# Shaping a minibinder against a carrier domain

A serine, set between an aspartate and an isoleucine at the start of a helix, is the landmark of this site. It belongs to our target, a carrier domain-containing protein from Pseudomonadota, and facing it is a 91-residue minibinder. All structures and outcomes here are computed rather than measured, so real binding may differ.

Target: MSSTAQPPIPASGDASEQSPIEKELAVLLVNALNLEVAPEDIVPTDPLYGEGLGLDSIDILEVALEVSRRYGFQLRSDDERNQQIFQSLRTLATHVAEHRVAT

Starting binder: SKLMIKKILRFIKRLEKYGIKIVEKLADEVEKVLEEYDEGEKVEDVAKRIFELIEKAIKEMEELGDDGEDYQFILRQLEELRNWIYNYFLN

Predicted structure:
Amino acid sequence: MSSTAQPPIPASGDASEQSPIEKELAVLLVNALNLEVAPEDIVPTDPLYGEGLGLDSIDILEVALEVSRRYGFQLRSDDERNQQIFQSLRTLATHVAEHRVAT
Amino acid sequence: SKLMIKKILRFIKRLEKYGIKIVEKLADEVEKVLEEYDEGEKVEDVAKRIFELIEKAIKEMEELGDDGEDYQFILRQLEELRNWIYNYFLN
């Protein structure tokens, strides 16, 4: 019944809950791409491509552009890190959070 | 498909907001291609036409030589779109 351990990075509870920045980005994705899914229903660790959210590669180009505009930094879809950045809502949100707040 | 061509135009129209005249002309040209697209044309031929328009816009921007950050950002977005069109439609 009760949970036994605090979740590590791949914890299932953390995987299903959107953080505040993830909620912002979920709304951005739905609005920019005119998605049929409710923003709160996007699972943060699901792939953005294919069987996850179902985005195609041109959708990723649009996401990169709109994120860059919204958060005031250049997010390049041609970067070698694109597979990591655009893997899921969570990886995208992590990248945005790092660049939105200079450390 | 025709949906993918519409997404290409949508992407270009987002770039128009940066106020670069070359991109504004490109958006108008691509919109005309989409309006003239009929079911008798192969989508690959339409995509090739759009690819060539984007290549022309890229060359014009490169020749102008503006090194502003927004200008260079938009140039790279057009290059990514050109490459995407090639890989998806033209190989």

The binder's helix 1 offers Lys7, Arg10 and Arg14 to an acidic stretch of the target: Asp56, Asp59, Glu62 and Glu66. Binder Phe11 rests on target Leu61, while Phe73 and Trp84, on the binder's helix 4, meet target Leu65 and Ser57 respectively. Each candidate adds mutations to the running best, initially this starting binder, and they are kept only if predicted binding improves.

## K7Y

How would you characterise the effect of K7Y? It is strongly unfavourable: predicted binding suffers badly. On helix 1, Lys7 forms salt bridges with target Asp56 and Asp59 and lies against Ile58. The candidate cannot be placed reliably on the target, so tyrosine's contacts are unknown, but removing a positive charge beside the aspartates is a plausible cause.

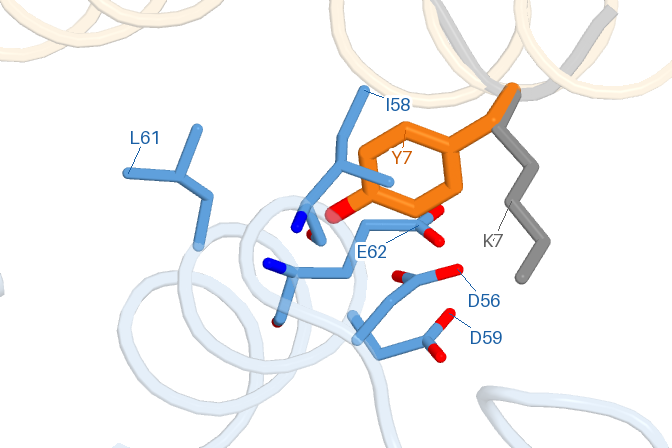
K7Y overlaid on the earlier pose near target Asp56, Ile58 and Asp59, with the old side chain gray, the new one orange and target residues blue. The close-ups each come from a single predicted structure, whose polar contacts are dashed; a bond that most other predictions lack is treated as absent in the text.

## Q77N and E80Q

True or false: Q77N with E80Q would boost affinity? True, predicted affinity goes up, and this becomes the running best. On helix 4, Gln80 keeps the hydrogen bond that Glu80 makes to target Ser77, without putting a negative charge beside Asp78. Binder Asn77 grazes target Leu65, where Gln77 has no stable partner. Relief of repulsion is a reasonable guess, though either mutation could contribute.

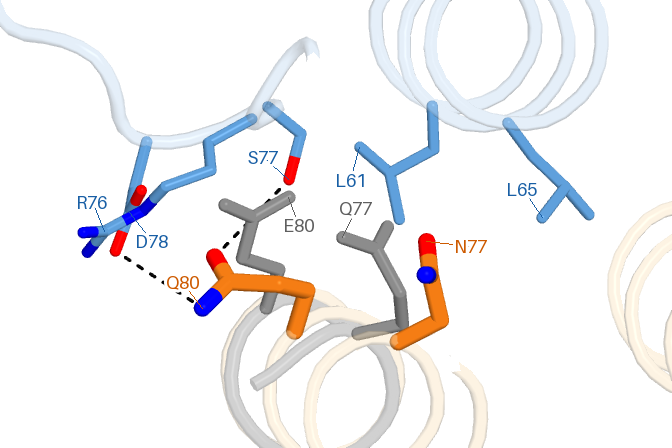
E80Q and Q77N with target Leu65, Ser77 and Asp78.

## K7R, F11R and Q80F

Is the candidate with K7R, F11R and Q80F worth pursuing? No, it is predicted to bind far worse, and no trustworthy pose emerges. It alters the binder's salt-bridging Lys7 and hydrogen-bonding Gln80, and puts a charge where Phe11 covers target Leu61 and Leu65. Burying charge against leucines is usually costly, but we cannot apportion the blame.

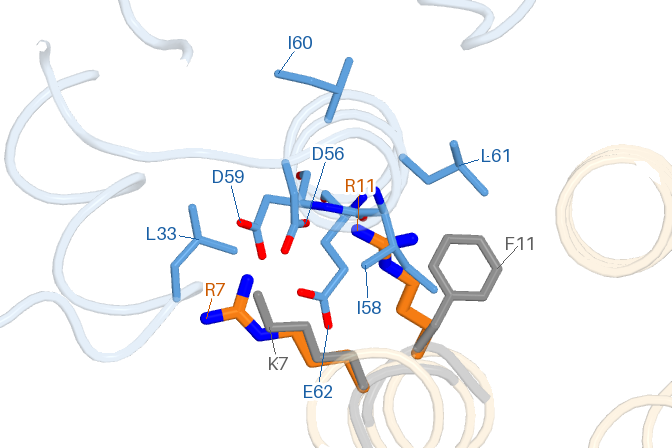
F11R and K7R overlaid on the earlier pose near target Asp56, Asp59, Leu61 and Glu62.

## R10Y, R14L and W84F

Do R10Y, R14L and W84F hurt binding? Yes, modelled binding weakens. On helix 1, Tyr10 hydrogen-bonds to target Glu66 and Leu14 leans on target Leu65, but the arginines' salt bridges are gone. On helix 4, Phe84 retains target Ile58 while losing the tryptophan's hold on Ser57 and Leu61. The lost charges and the smaller ring may both matter.

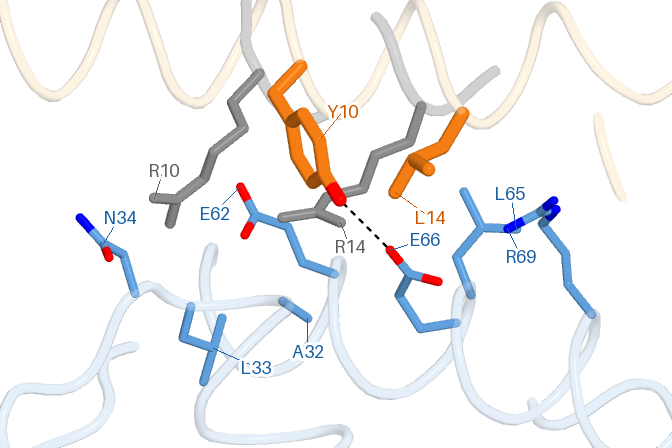
R14L and R10Y with target Ala32, Glu62, Leu65 and Glu66.

## F11Y

What effect does F11Y have? It is neutral: predicted binding is about the same. Either ring on helix 1 sits against target Leu61, Glu62 and Leu65, so the added hydroxyl seems to be tolerated without finding anything useful to do.

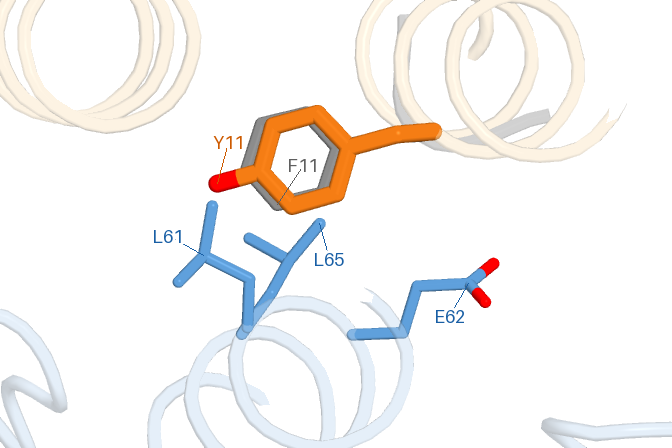
F11Y with target Leu61, Glu62 and Leu65.

## W84S

True or false: W84S would raise affinity? False; computed affinity goes down. On helix 4, Trp84 hydrogen-bonds to target Ser57 and covers Ile58 and Leu61, whereas serine only skims those last residues. The indole's broad surface and reach probably explain the difference, since serine is too short to stand in for it.

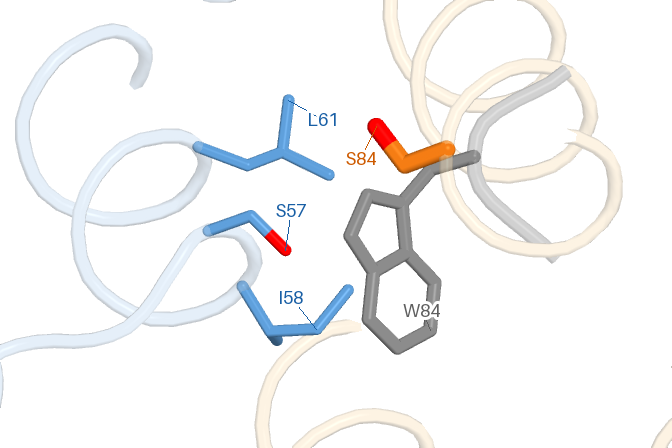
W84S with target Ser57, Ile58 and Leu61.

## M4F and R10W

Is M4F with R10W worth pursuing? No, it is expected to bind far worse. On helix 1, Met4 touches target Asp56 and Ile58, and binder Arg10 pairs with target Asp59 and Glu62. Neither aromatic replacement finds a lasting contact, and contacts elsewhere shift toward target Arg69. A bigger side chain does not guarantee more contact.

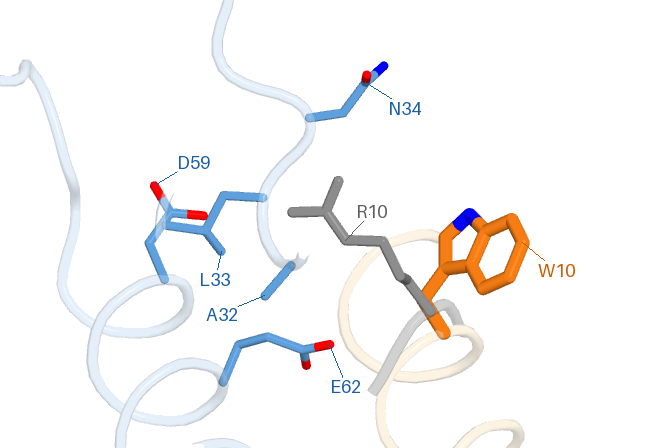
R10W with target Leu33, Asp59 and Glu62.

## R14K

Does R14K hurt binding? No, it is predicted to help, and it joins the running best. Like the arginine, Lys14 on helix 1 forms salt bridges with target Glu62 and Glu66, hydrogen-bonds to the Ala32 backbone and lies along Leu65. Binder Arg10 newly touches target Leu33, but the contacts at position 14 itself do not explain the gain.

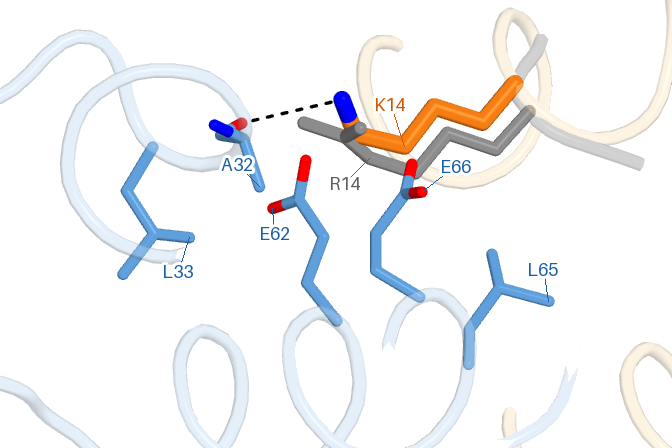
R14K with target Ala32, Glu62, Leu65 and Glu66.

## Q80L and L81V

How would you characterise Q80L with L81V? The pair is unfavourable: predicted binding suffers. On helix 4, Leu80 touches target Leu61 and Asp78 but cannot reproduce glutamine's hydrogen bonds to the side chain and backbone of Ser77. Binder Val81, shorter than leucine, hardly reaches target Leu61. Either loss could account for the decline.

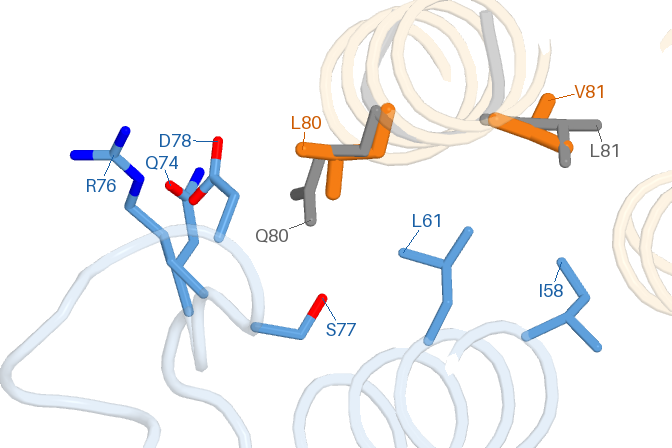
Q80L and L81V with target Ile58, Leu61, Ser77 and Asp78.

## R76F

True or false: R76F would boost affinity? False; modelled affinity stays about level. The binder's Arg76, on helix 4, only brushes target Gln74, while phenylalanine settles against Gln74 and the target's own Arg76. Meanwhile binder Gln80 loses its hydrogen bond to the backbone of target Ser77, which may offset the new packing.

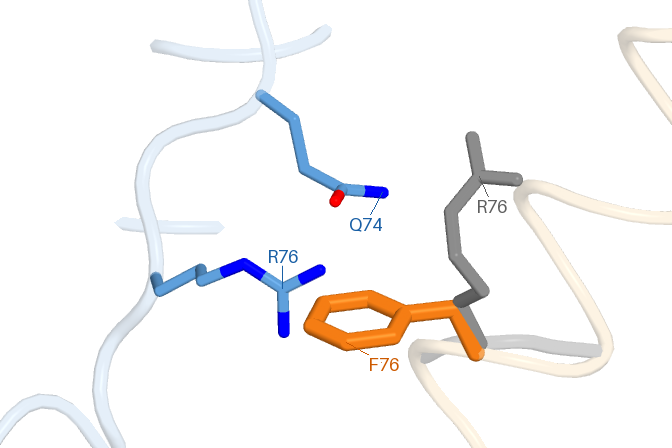
R76F with target Gln74 and Arg76.

## K14R, R76K and Q80E

Is the combination of K14R, R76K and Q80E worth pursuing? No, it is predicted to bind worse. Binder Arg14 keeps the lysine's partners but reverses an earlier gain. On helix 4, Lys76 sits near target Arg76 and Glu80 near target Asp78. Each faces a charge of its own sign, so repulsion may add to the cost.

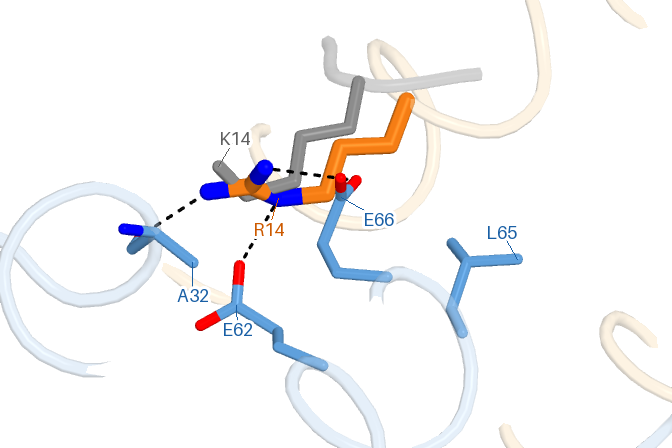
K14R with target Ala32, Glu62, Leu65 and Glu66.

## M4K, K7R and Q80I

Do M4K, K7R and Q80I hurt binding? Yes, computed binding is weaker. On helix 1, Lys4 gains a salt bridge to target Asp56, but Arg7 trades that aspartate for target Glu62, and binder Arg10 loses its bridge to target Asp59. Binder Ile80 also forfeits the hydrogen bonds to target Ser77. The positive side chains may simply be competing for the same acids.

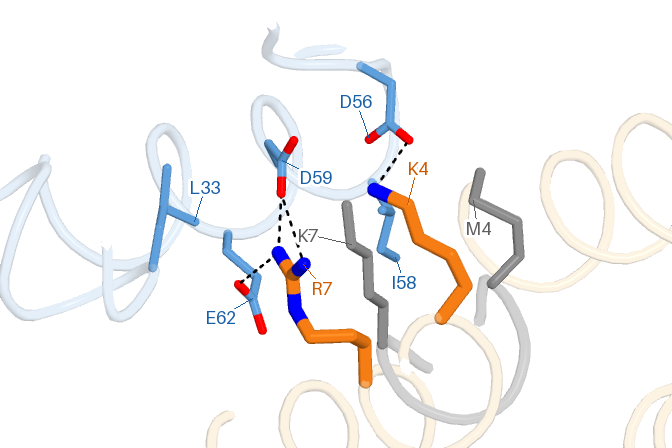
K7R and M4K with target Asp56, Asp59 and Glu62.

## R76F and Y88D

What is the effect of R76F with Y88D? It is neutral: predicted binding is essentially unaltered. Binder Phe76 again meets target Gln74 and Arg76. Near the end of helix 4, Asp88 hydrogen-bonds to target Ser57, where tyrosine has no regular partner. Binder Met4 and Tyr18 lose contacts, perhaps cancelling those gains.

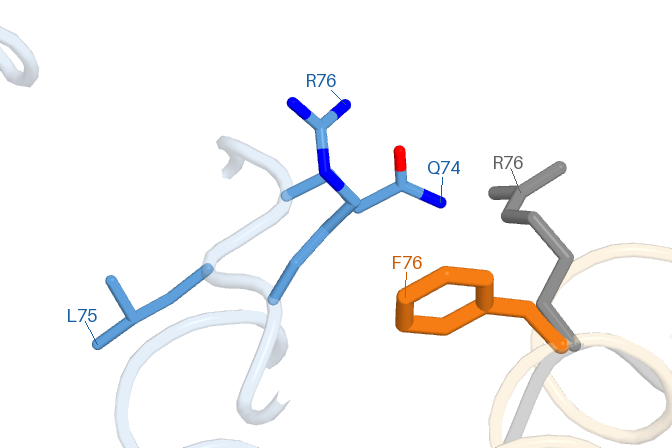
R76F with target Gln74, Leu75 and Arg76.

## R10K, K14R and Y18N

True or false: R10K, K14R and Y18N together would raise affinity? False; expected affinity falls. All lie on helix 1. Lys10 keeps target Glu62 but lacks the arginine's links to Asp59 and Leu33. Binder Arg14 and Asn18 gain hydrogen bonds to target Arg69, while the tyrosine's packing there disappears. Only K14R has been compared separately, and that comparison favours lysine.

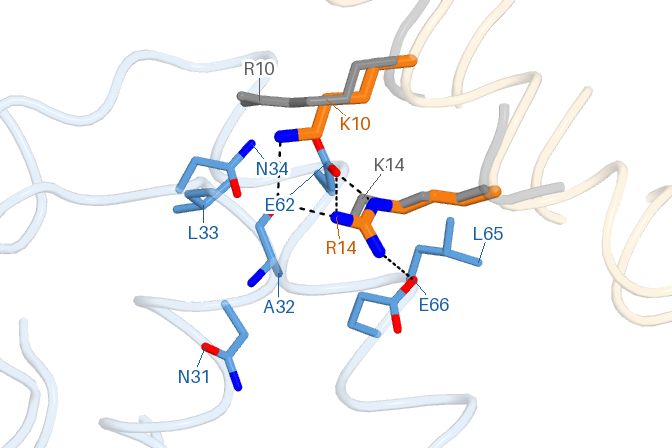
K14R and R10K with target Ala32, Leu33, Glu62 and Glu66.

## R10K, F73Y and Q80D

Is the candidate with R10K, F73Y and Q80D worth pursuing? No, its predicted binding is far worse. Binder Lys10 again misses target Asp59 and Leu33. On helix 4, Tyr73 keeps target Leu65 and Ser68 and adds Gln74, while binder Asp80 brings a negative charge near target Asp78. The lost salt bridge and the repulsion are plausible causes, though the contacts do not fully explain so large a fall.

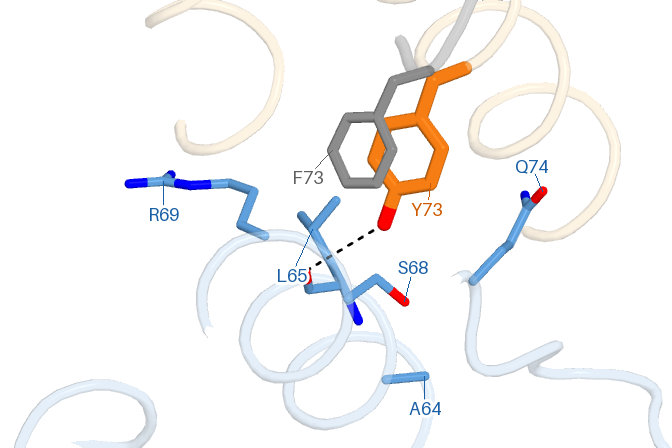
F73Y with target Leu65, Ser68 and Gln74.

## F73I and L81F

Do F73I and L81F hurt binding? Yes, they are predicted to weaken it. On helix 4, Ile73 touches target Ser68 and Arg69 but gives up the phenylalanine's contact with Leu65. Binder Phe81 rests on target Leu61, as leucine does. Losing the ring at 73 is the more visible suspect, but the pair leaves that unproven.

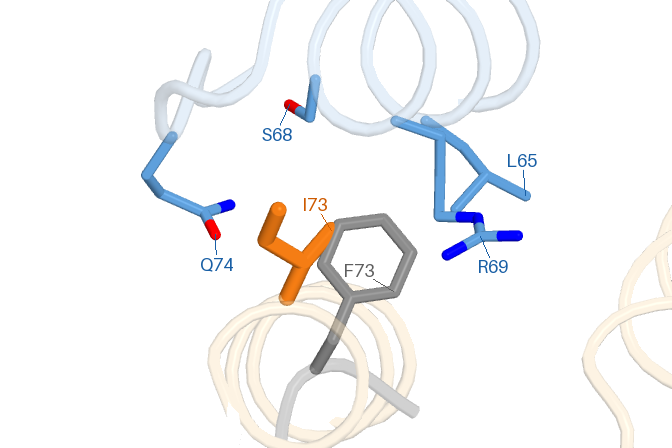
F73I with target Leu65, Ser68 and Arg69.

## Y88D

How would you characterise Y88D alone? It is neutral: computed binding holds about steady. Binder Asp88 again gains a hydrogen bond to target Ser57, while binder Met4 leaves target Asp56 and Ile58, and binder Tyr18 leaves target Arg69. A gain on helix 4 appears to be balanced by losses on helix 1.

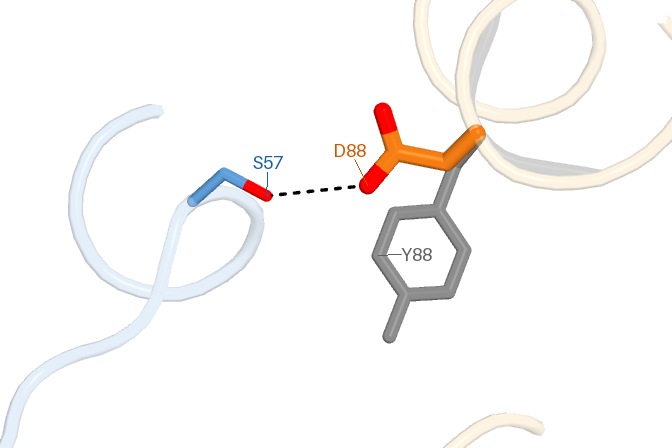
Y88D with target Ser57.

## R76K, L81F and Y88D

True or false: R76K, L81F and Y88D together would boost affinity? True, predicted affinity rises, giving a new running best. Along helix 4, Lys76 sits more closely against target Gln74 than arginine does, Phe81 keeps the contact with target Leu61, and Asp88 hydrogen-bonds to target Ser57. Their neighbours engage too: binder Glu79 forms a salt bridge with target Arg76, and binder Asn83 hydrogen-bonds to target Asp78. Each mutation has appeared before in a candidate that brings no gain, so the benefit may come from how they seat the helix together.

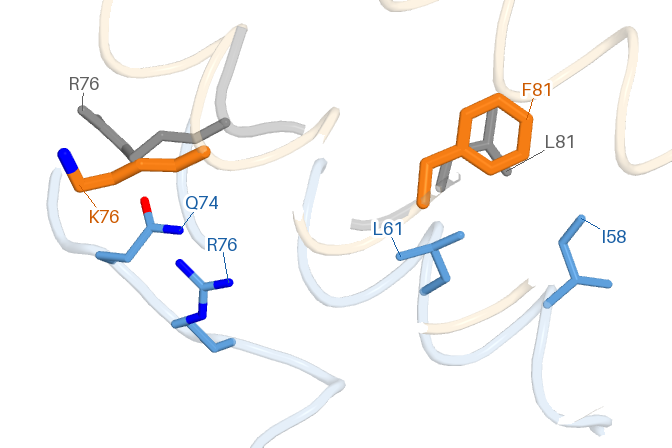
R76K and L81F with target Leu61, Gln74 and Arg76.

## What this target wants

That last candidate is the best overall. It carries R14K, R76K, Q77N, E80Q, L81F and Y88D, has a confidently modelled interface, and is predicted to bind far better than the start.

Final binder: SKLMIKKILRFIKKLEKYGIKIVEKLADEVEKVLEEYDEGEKVEDVAKRIFELIEKAIKEMEELGDDGEDYQFILKNLEQFRNWIYNDFLN

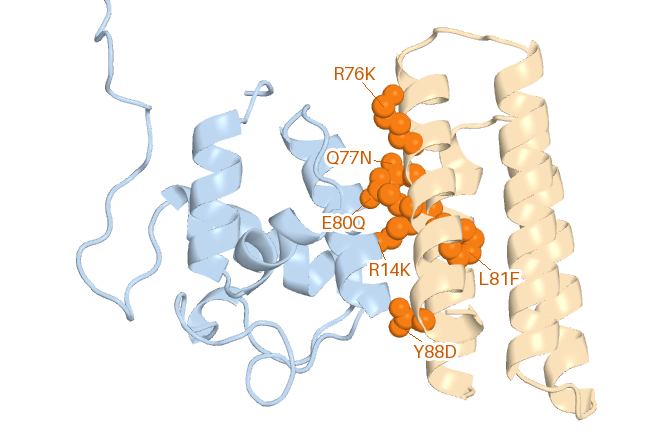
The whole final complex, with the target pale blue, the binder pale orange and the side chains that differ from the start as orange spheres.

On the binder's helix 1, the predictions favour positive side chains facing the target's acids: lysine at 7, arginine at 10 and lysine at 14. The evidence is most direct at 7 and 14, where single mutations are compared. Over the hydrophobic strip of target Ile58, Leu61 and Leu65, they favour aromatic binder residues: phenylalanine or tyrosine at 11, tryptophan at 84 and, less certainly, phenylalanine at 73 and 81.

At the polar edge, they favour a neutral glutamine at binder position 80, which can hydrogen-bond to target Ser77 without repelling Asp78. Its support comes only from combinations, as does that for binder Lys76, Asn77 and Asp88.

The predictions argue against stripping positive charge from helix 1 or shrinking binder Trp84, and more tentatively against an acidic or purely hydrophobic residue at 80. They reward added contacts mainly when the central salt bridges and aromatic packing survive alongside them.